# Tuning an antibody Fv against the ATP-cone domain of NrdR

Target, the ATP-cone domain of the transcriptional repressor NrdR from Thermosipho melanesiensis: VFVVKKDGKREKFDRAKILNGVMKACEKTNVTLEEIEKLVDDVVNDVQKSGNLEILTLEIGKLVMEKLKKLNGVAYVRFASVYKDFREIDQ

Starting antibody Fv: VH: QVQLQESGPGLVKPSQTLSLSCTVSGGSISSNYQLWSWIRQYPGKGLEWIGYIDHRGDTLYNPSLKSRITISQHTSENQFSLKLNSVTVADTAVYYCARLYFGDDVGLAFDIWGQGTMVTVSS VL: QSVLTQPPSASGSPGQSVTISCTGTSSNIGNSIFVSWYQHHPGKAPKLIISEINKRPSGVPDRFSGSKSGNTASLTVSGLQAEDEAEYYCSSLASNAPFVFGGGTKLTVL

This is the structural model for those sequences.
Amino acid sequence: VFVVKKDGKREKFDRAKILNGVMKACEKTNVTLEEIEKLVDDVVNDVQKSGNLEILTLEIGKLVMEKLKKLNGVAYVRFASVYKDFREIDQ
Amino acid sequence: QVQLQESGPGLVKPSQTLSLSCTVSGGSISSNYQLWSWIRQYPGKGLEWIGYIDHRGDTLYNPSLKSRITISQHTSENQFSLKLNSVTVADTAVYYCARLYFGDDVGLAFDIWGQGTMVTVSS
Amino acid sequence: QSVLTQPPSASGSPGQSVTISCTGTSSNIGNSIFVSWYQHHPGKAPKLIISEINKRPSGVPDRFSGSKSGNTASLTVSGLQAEDEAEYYCSSLASNAPFVFGGGTKLTVL
């Protein structure tokens, strides 16, 4: 699966980039590493189940936000505040 | 329906700690999809976000105030609280508690506010 | 002072339209989808009237609408009524996570 960025550039889907972004959003919260790993695995599974060869960076961000909403409100707001920065800066 | 009510003293002396509570009715402070927030309004001026607390007890504070703020949840009373240390006259404001809600497909906004409580800091 | 800039006042006659602006930066308005507007009548709790730039919560009349262009968000009140006389505040979730507010606009119905 390839990730298509806002500028049209393509890169290989990378679980580690998702994990790092979620870990940053969860800094100094009581969210455990086990909860973070589970969230990231669920995102990876959703991407794989779609069957698409390509996915937009924005769609990955939406999947992460949908799962963070339930898990931790502080982490959710932190992630949401940089959501546009994800799609403009880099994965 | 969810309702919020502020309580606490209306007058606080300089250098003391301002303590306020917000009672939540018609809902639970332990529910996800929301943050329980404190916001204040200066006399004749705009609004300032103070901080919020989530259902798990994690907090985020306004950086300009964070050294003086403590927001806590009190689950058995269905309340959350604000403590602001070392107050001065500049902390005189109407203090609101509010819900930041994000449990539907639209909105990340303060959808429910208390009526506000005036706090005056004076000798 | 307020992070977002609003005109301190606005006015219109009954039945007319009034637009209130809210200007910030790319980091707090231009690139944010989390812009909201609040109506505040003296002595009452603030009321959410617009979220996510242009969404109306249930119970808000359709004469309230929101938009955004560049670094400026706008609230438009059409078909102006006496009860619309209030203070209006914009708010945004900025890039570094805090909520910021405008200084408020007092809307007068002539």

The site is mostly helical, running from target Lys69 to Glu88, with Glu35 and the loop from Lys28 to Val31 alongside. Antibody residues are labelled VH or VL and numbered sequentially along each chain; unlabelled residues belong to the target.

All structures and binding changes here come from a model that scores predicted interfaces, and none is measured. Each step modifies the best design so far, called the reference, and is compared with it.

## 1. VH Y52K and T59G, VL N31V and L93S

This variant scores far below the starting design. The model cannot place it reliably, so its contacts are unknown. VH Tyr52 rests on Val77 in the reference, and VL Leu93 on Ala80 and Ser81. Charged or small polar replacements may suit that surface poorly, but the changes cannot be separated.

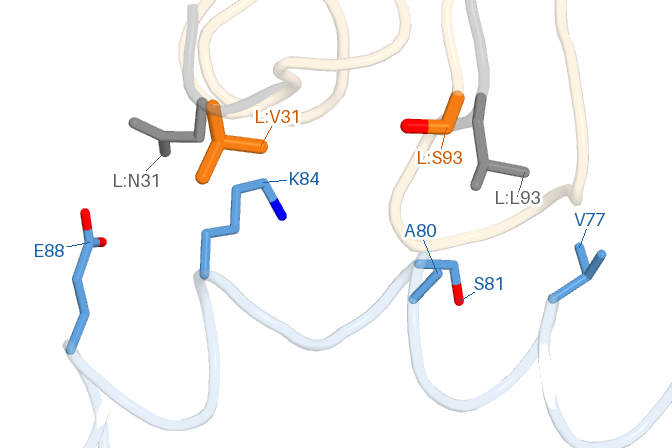
VL N31V and L93S, overlaid on the reference pose near Val77, Ala80, Ser81 and Lys84, with old side chains gray, new ones orange and target residues blue. In every panel, a dashed line is a polar contact in that particular model; the discussion ignores those that don't recur across predictions.

## 2. VL S95T

The change is predicted to be very harmful, and no dependable pose emerges. VL Ser95 only grazes Ser81, Lys84 and Asp85, so its contacts do not explain the loss. Threonine's branched side chain may disturb CDR-L3.

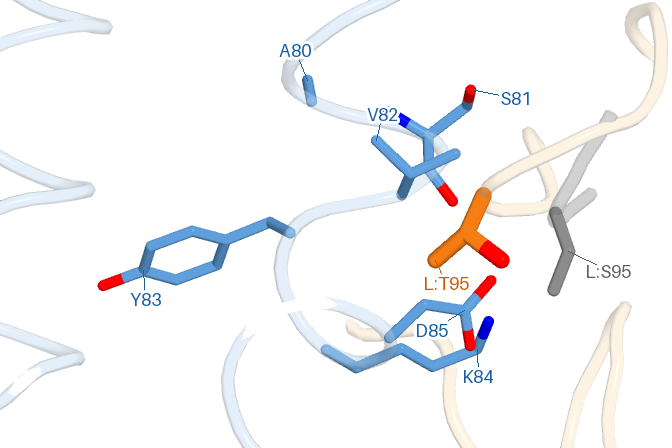
VL S95T, overlaid on the reference pose near Ser81, Lys84 and Asp85.

## 3. VH D58Q, VL N31D, F34L and A97F

The result is expected to be a much weaker binder. VH Asp58 hydrogen-bonds to Asn30 and Asn72, whereas glutamine merely rests on Thr29. VH Asn32 also loses Lys70, and VH Asp54 its bond to Asn72. VL Leu34 loosens on Ala80, VL Phe97 gives up the Arg78 contact, and VL Asp31 only brushes Arg87.

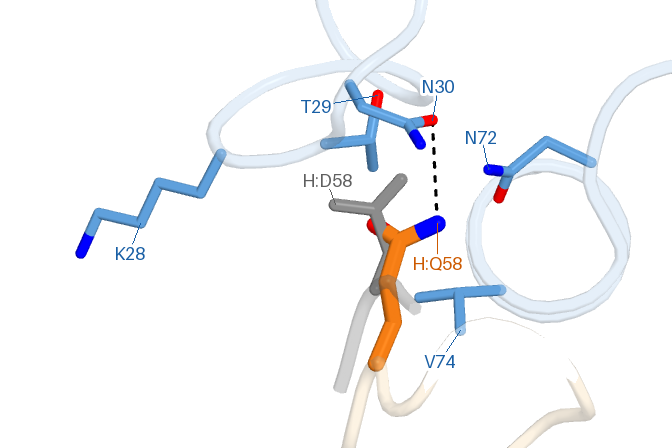
VH D58Q beside Thr29, Asn30, Asn72 and Val74.

## 4. VH L60E

This design is predicted to bind more tightly and becomes the reference. VH Leu60 hardly reaches Val74 and Arg78, while glutamate forms a salt bridge with Arg78. As this is the only change, the gain plausibly comes from giving that positive charge a partner.

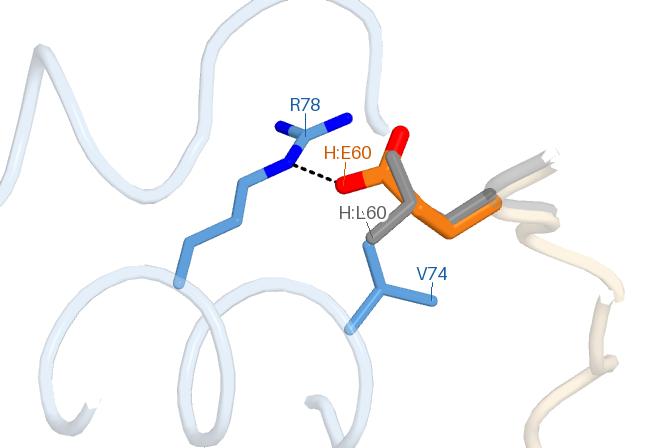
VH L60E beside Val74 and Arg78.

## 5. VH N32S, Y33N, D105G and L108I

The combination scores above the reference and replaces it, carrying VH Glu60 along. VH Tyr33 lies against Lys69 and Lys70; the smaller asparagine stays on Lys69 and adds a backbone-to-backbone hydrogen bond with it. VH Ser32 keeps the Lys70 contact, and VH Ile108 settles on Tyr76, which leucine only skims. VH position 105 has no stable contact either way. A closer fit is a reasonable inference, though no single change can take the credit.

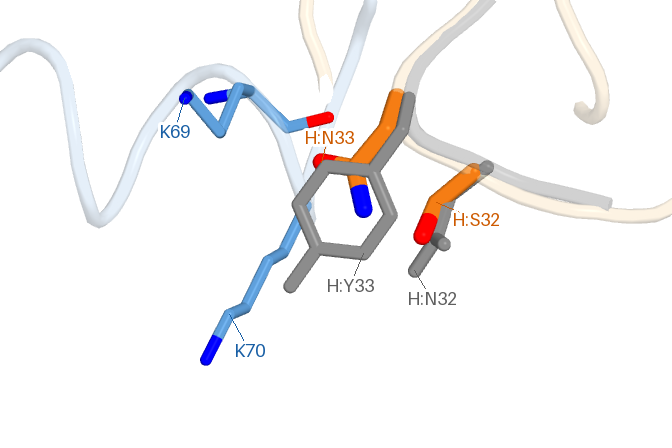
VH Y33N and N32S beside Lys69 and Lys70.

## 6. VH S32D, L35Y and F102L, VL S32E

By the model, this variant is far less likely to bind. VH Phe102 covers Lys69, Gly73 and Tyr76, with its backbone bonded to Lys69; leucine loses that bond and the Gly73 contact. VH Asp32 loosens on Lys70 and VH Asn33 leaves Lys69, though VH Tyr35 still meets Gly73. New salt bridges from VL Glu32 to Lys84 and Arg87 apparently cannot compensate.

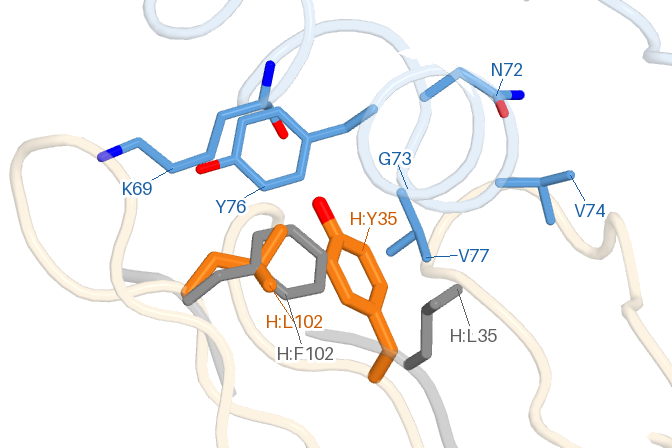
VH F102L and L35Y near Lys69, Gly73, Tyr76 and Val77.

## 7. VH V106I

The change is predicted to be harmless but no improvement, so the reference stays. Neither side chain engages the target consistently, and an added contact between VL Leu93 and Ala80 makes no evident difference.

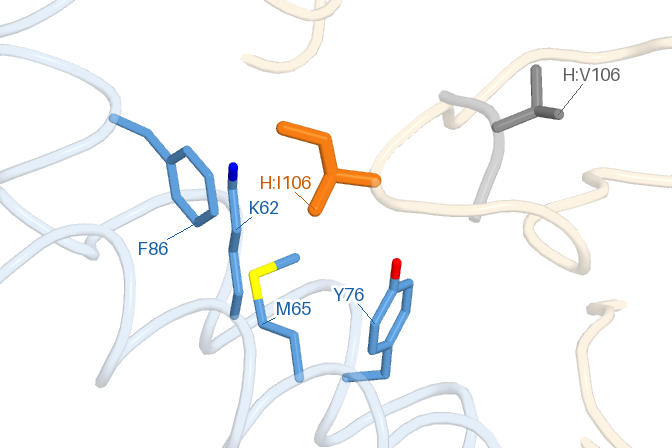
VH V106I near Met65, Tyr76 and Phe86, with the reference overlaid on the new pose.

## 8. VL I33E

This variant scores about level with the reference and is not kept. VL Ile33 leans on Arg87 and Glu88; glutamate instead hydrogen-bonds to Tyr83 and pairs with Lys84, which VL Phe34 releases. The new salt bridge may simply offset the lost packing.

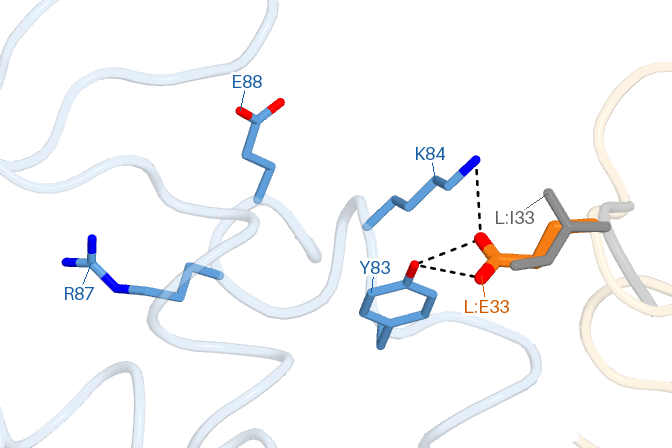
VL I33E among Tyr83, Lys84, Arg87 and Glu88.

## 9. VH N33R, R56S and F102S, VL F34L

Binding is predicted to be much weaker, and the antibody docks differently. In the reference, VH Arg56 hydrogen-bonds to Asn30 and the Leu71 backbone and forms a salt bridge with Glu35. Serine in its place bonds to Lys84. VH Arg33 and VH Ser102 move from Lys69 to Ser81, while VL Leu34 only brushes Arg78. Removing several anchors together probably unseats the original pose.

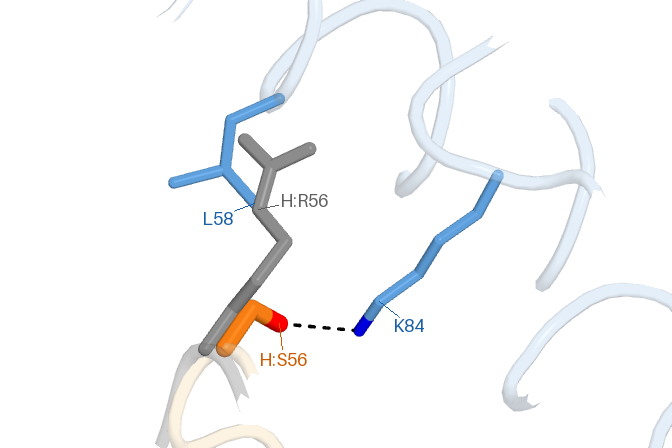
VH R56S near Leu58 and Lys84, with the reference overlaid on the new pose.

## 10. VH L35V, G103P and I108L, VL F99H

Together these changes are predicted to be neutral, and the reference stands. VH Val35 keeps the Gly73 contact, and VL His99 skims Val77 as phenylalanine does. VH Leu108 loosens on Tyr76, but VH Pro103 gains a backbone bond to Lys69 and VH Asp54 engages Val74. The gains and losses may cancel.

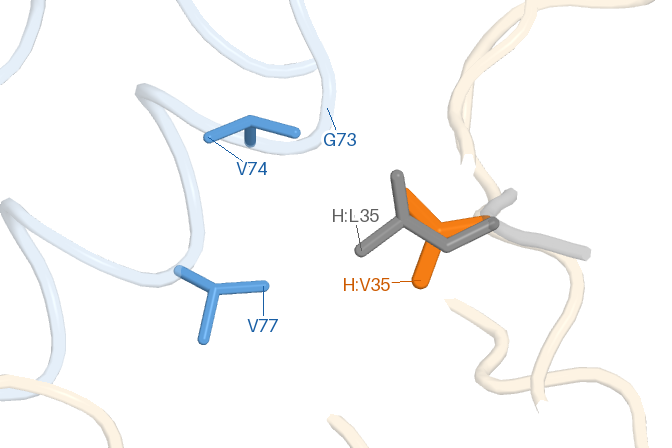
VH L35V beside Gly73, Val74 and Val77.

## 11. VH S32G and R56S, VL S27G and S95A

This design scores far below the reference. VH Ser56 only grazes Asn30 and Asn72, lacking arginine's reach and charge. VH Gly32 loses Lys70, and VH Asn33 loses Lys69. Neither VL replacement holds a contact, but the serines there contribute little directly, so the VH losses are the likelier cause.

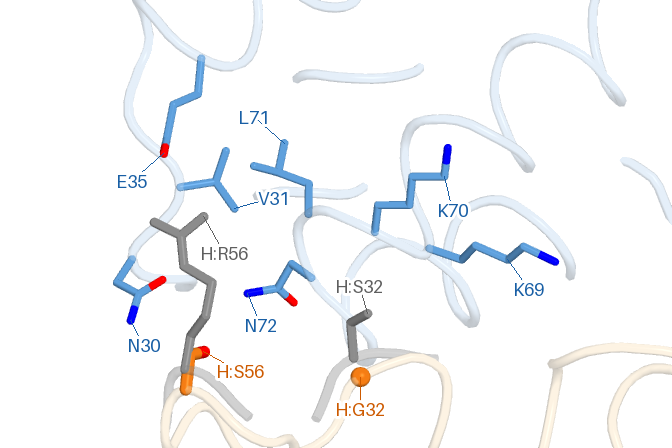
VH R56S and S32G near Asn30, Glu35, Lys69 and Lys70.

## 12. VH N33L, D58E and F102M, VL F99V

The model expects a much weaker binder. VH Glu58 still bonds to Asn30 but no longer to Asn72, and nearby VH Asp54 and VH Arg56 lose hydrogen bonds too. The longer acid may upset a closely fitted network. VH Leu33 lacks the backbone bond to Lys69, VH Met102 stops packing against that lysine, and VL Val99 drops a faint Val77 contact.

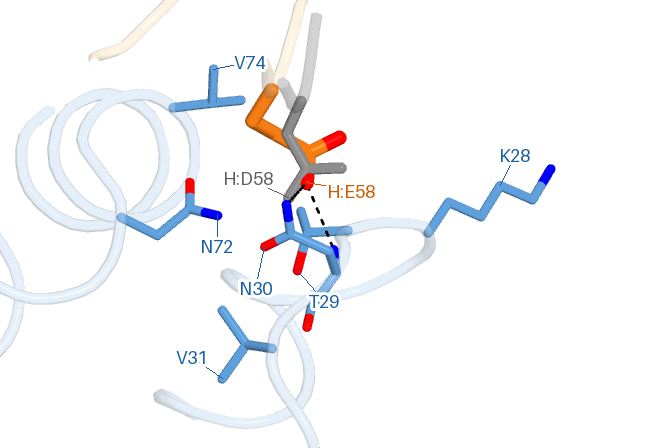
VH D58E beside Thr29, Asn30, Asn72 and Val74.

## 13. VH N33G, F102N and I108K, VL N31R

These changes are predicted to be very harmful, and the model finds no trustworthy placement. The replaced VH residues cover Lys69, Gly73 and Tyr76 in the reference. Asparagine and lysine are probably poor substitutes for the hydrophobic side chains on Tyr76, although the other changes may contribute.

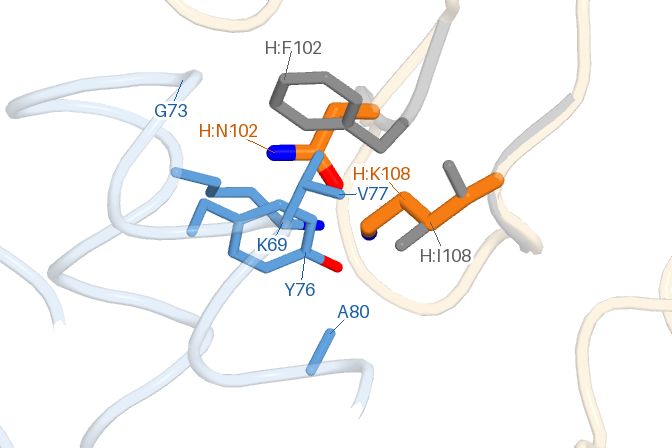
VH F102N and I108K, overlaid on the reference pose near Lys69, Gly73 and Tyr76.

## 14. VH R56M and D58S, VL N31M and L93M

This variant is far less likely to bind, by the model. VH Met56 is long but lacks arginine's charge and hydrogen-bond donors, and it scarcely reaches Asn30. VH Ser58 keeps Asn72 and Val74 but loses Asn30, and the CDR-H1 hold on Lys69 and Lys70 loosens. Extra packing by VL Met31 on Asp85 and VL Met93 on Ala80 does not rescue the design.

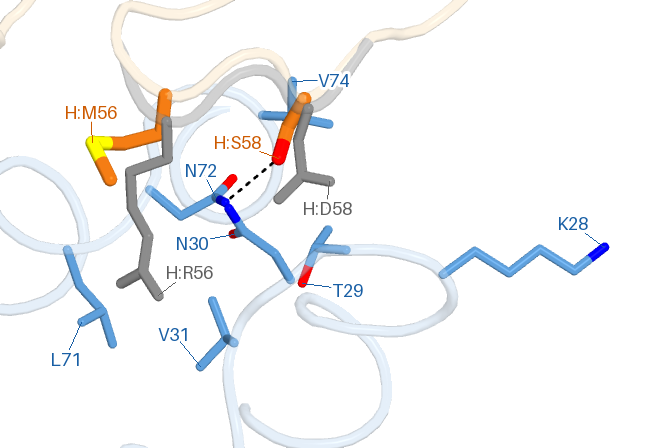
VH D58S and R56M near Asn30, Leu71, Asn72 and Val74.

## 15. VH L35H, R56M and G105K, VL S95R

The design scores far below the reference, with no reliable pose to inspect. It removes VH Arg56 and replaces VH Leu35, which lies on Gly73, with a more polar ring. It also adds positive charges near a lysine-rich site and alters VL Ser95, already shown to be sensitive. Any of these could matter.

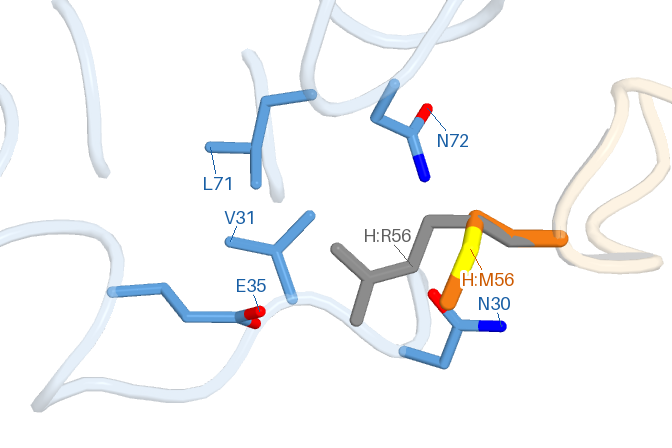
VH R56M, overlaid on the reference pose near Asn30, Glu35 and Leu71.

## 16. VH A109K

Predicted binding is essentially unchanged, and the reference is retained. Neither alanine nor lysine has a lasting target contact, which may explain why the charge is tolerated. Small shifts elsewhere, including a backbone bond from VH Gly105 to Lys69, bring no net benefit.

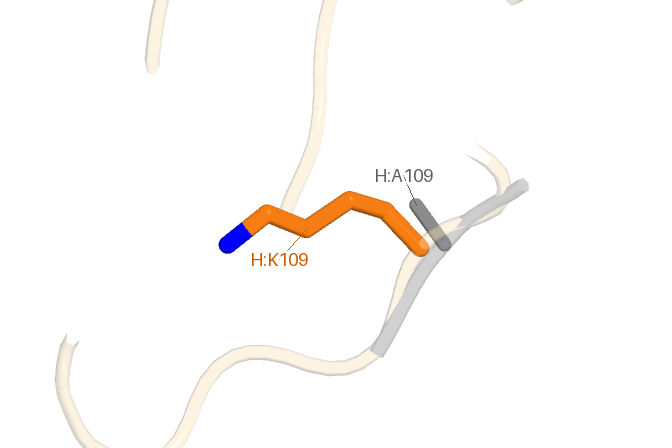
VH A109K, with no target residue close enough to be drawn.

## 17. VL N31Y

The variant scores about the same as the reference and is not adopted. VL Asn31 only brushes Lys84, Asp85 and Glu88. Tyrosine bonds to the backbones of Ser81 and Val82 and engages Arg87, while VL Phe34 loses Lys84. The contacts do not make clear why this richer set brings no gain.

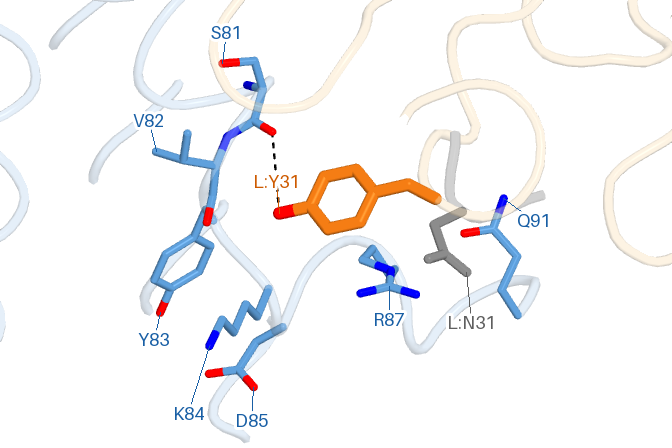
VL N31Y among Ser81, Val82, Lys84 and Arg87.

## What this target wants from a binder

The best design is the one from step 5, with VH N32S, Y33N, L60E, D105G and L108I and an unchanged VL. It scores above the start and has a confidently modelled interface.

Final sequence: VH: QVQLQESGPGLVKPSQTLSLSCTVSGGSISSSNQLWSWIRQYPGKGLEWIGYIDHRGDTEYNPSLKSRITISQHTSENQFSLKLNSVTVADTAVYYCARLYFGDGVGIAFDIWGQGTMVTVSS VL: QSVLTQPPSASGSPGQSVTISCTGTSSNIGNSIFVSWYQHHPGKAPKLIISEINKRPSGVPDRFSGSKSGNTASLTVSGLQAEDEAEYYCSSLASNAPFVFGGGTKLTVL

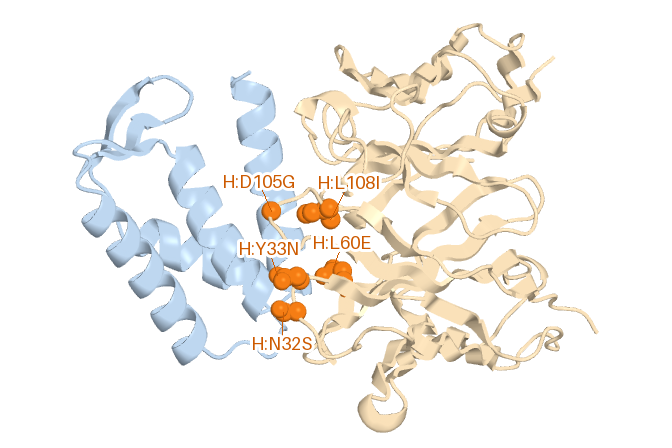
The final complex, with the target pale blue, the antibody pale orange and side chains that differ from the start as orange spheres.

The predictions favor a polar CDR-H2. That means arginine at VH 56 for Asn30, Leu71 and Glu35, short acids at VH 54 and 58 around Asn72, and glutamate at VH 60 for Arg78. Along the helices they favor compact polar residues at VH 32 and 33 against Lys69 and Lys70. Hydrophobic side chains suit the neighboring surface: leucine or valine at VH 35 on Gly73, and phenylalanine at VH 102 and isoleucine or leucine at VH 108 by Tyr76. VH Tyr52, VL Phe34 and VL Leu93 complete the cover from Val74 to Lys84.

The predictions argue against replacing VH Arg56, VH Asp58 or VH Phe102. Every variant doing so scores far lower, though always with other changes present. VL Ser95 is also best left alone, since threonine there is enough for a large predicted loss. Extra contacts around Lys84 and Arg87 bring no predicted gain in these steps, so a new salt bridge or hydrogen bond is worth judging by what it displaces.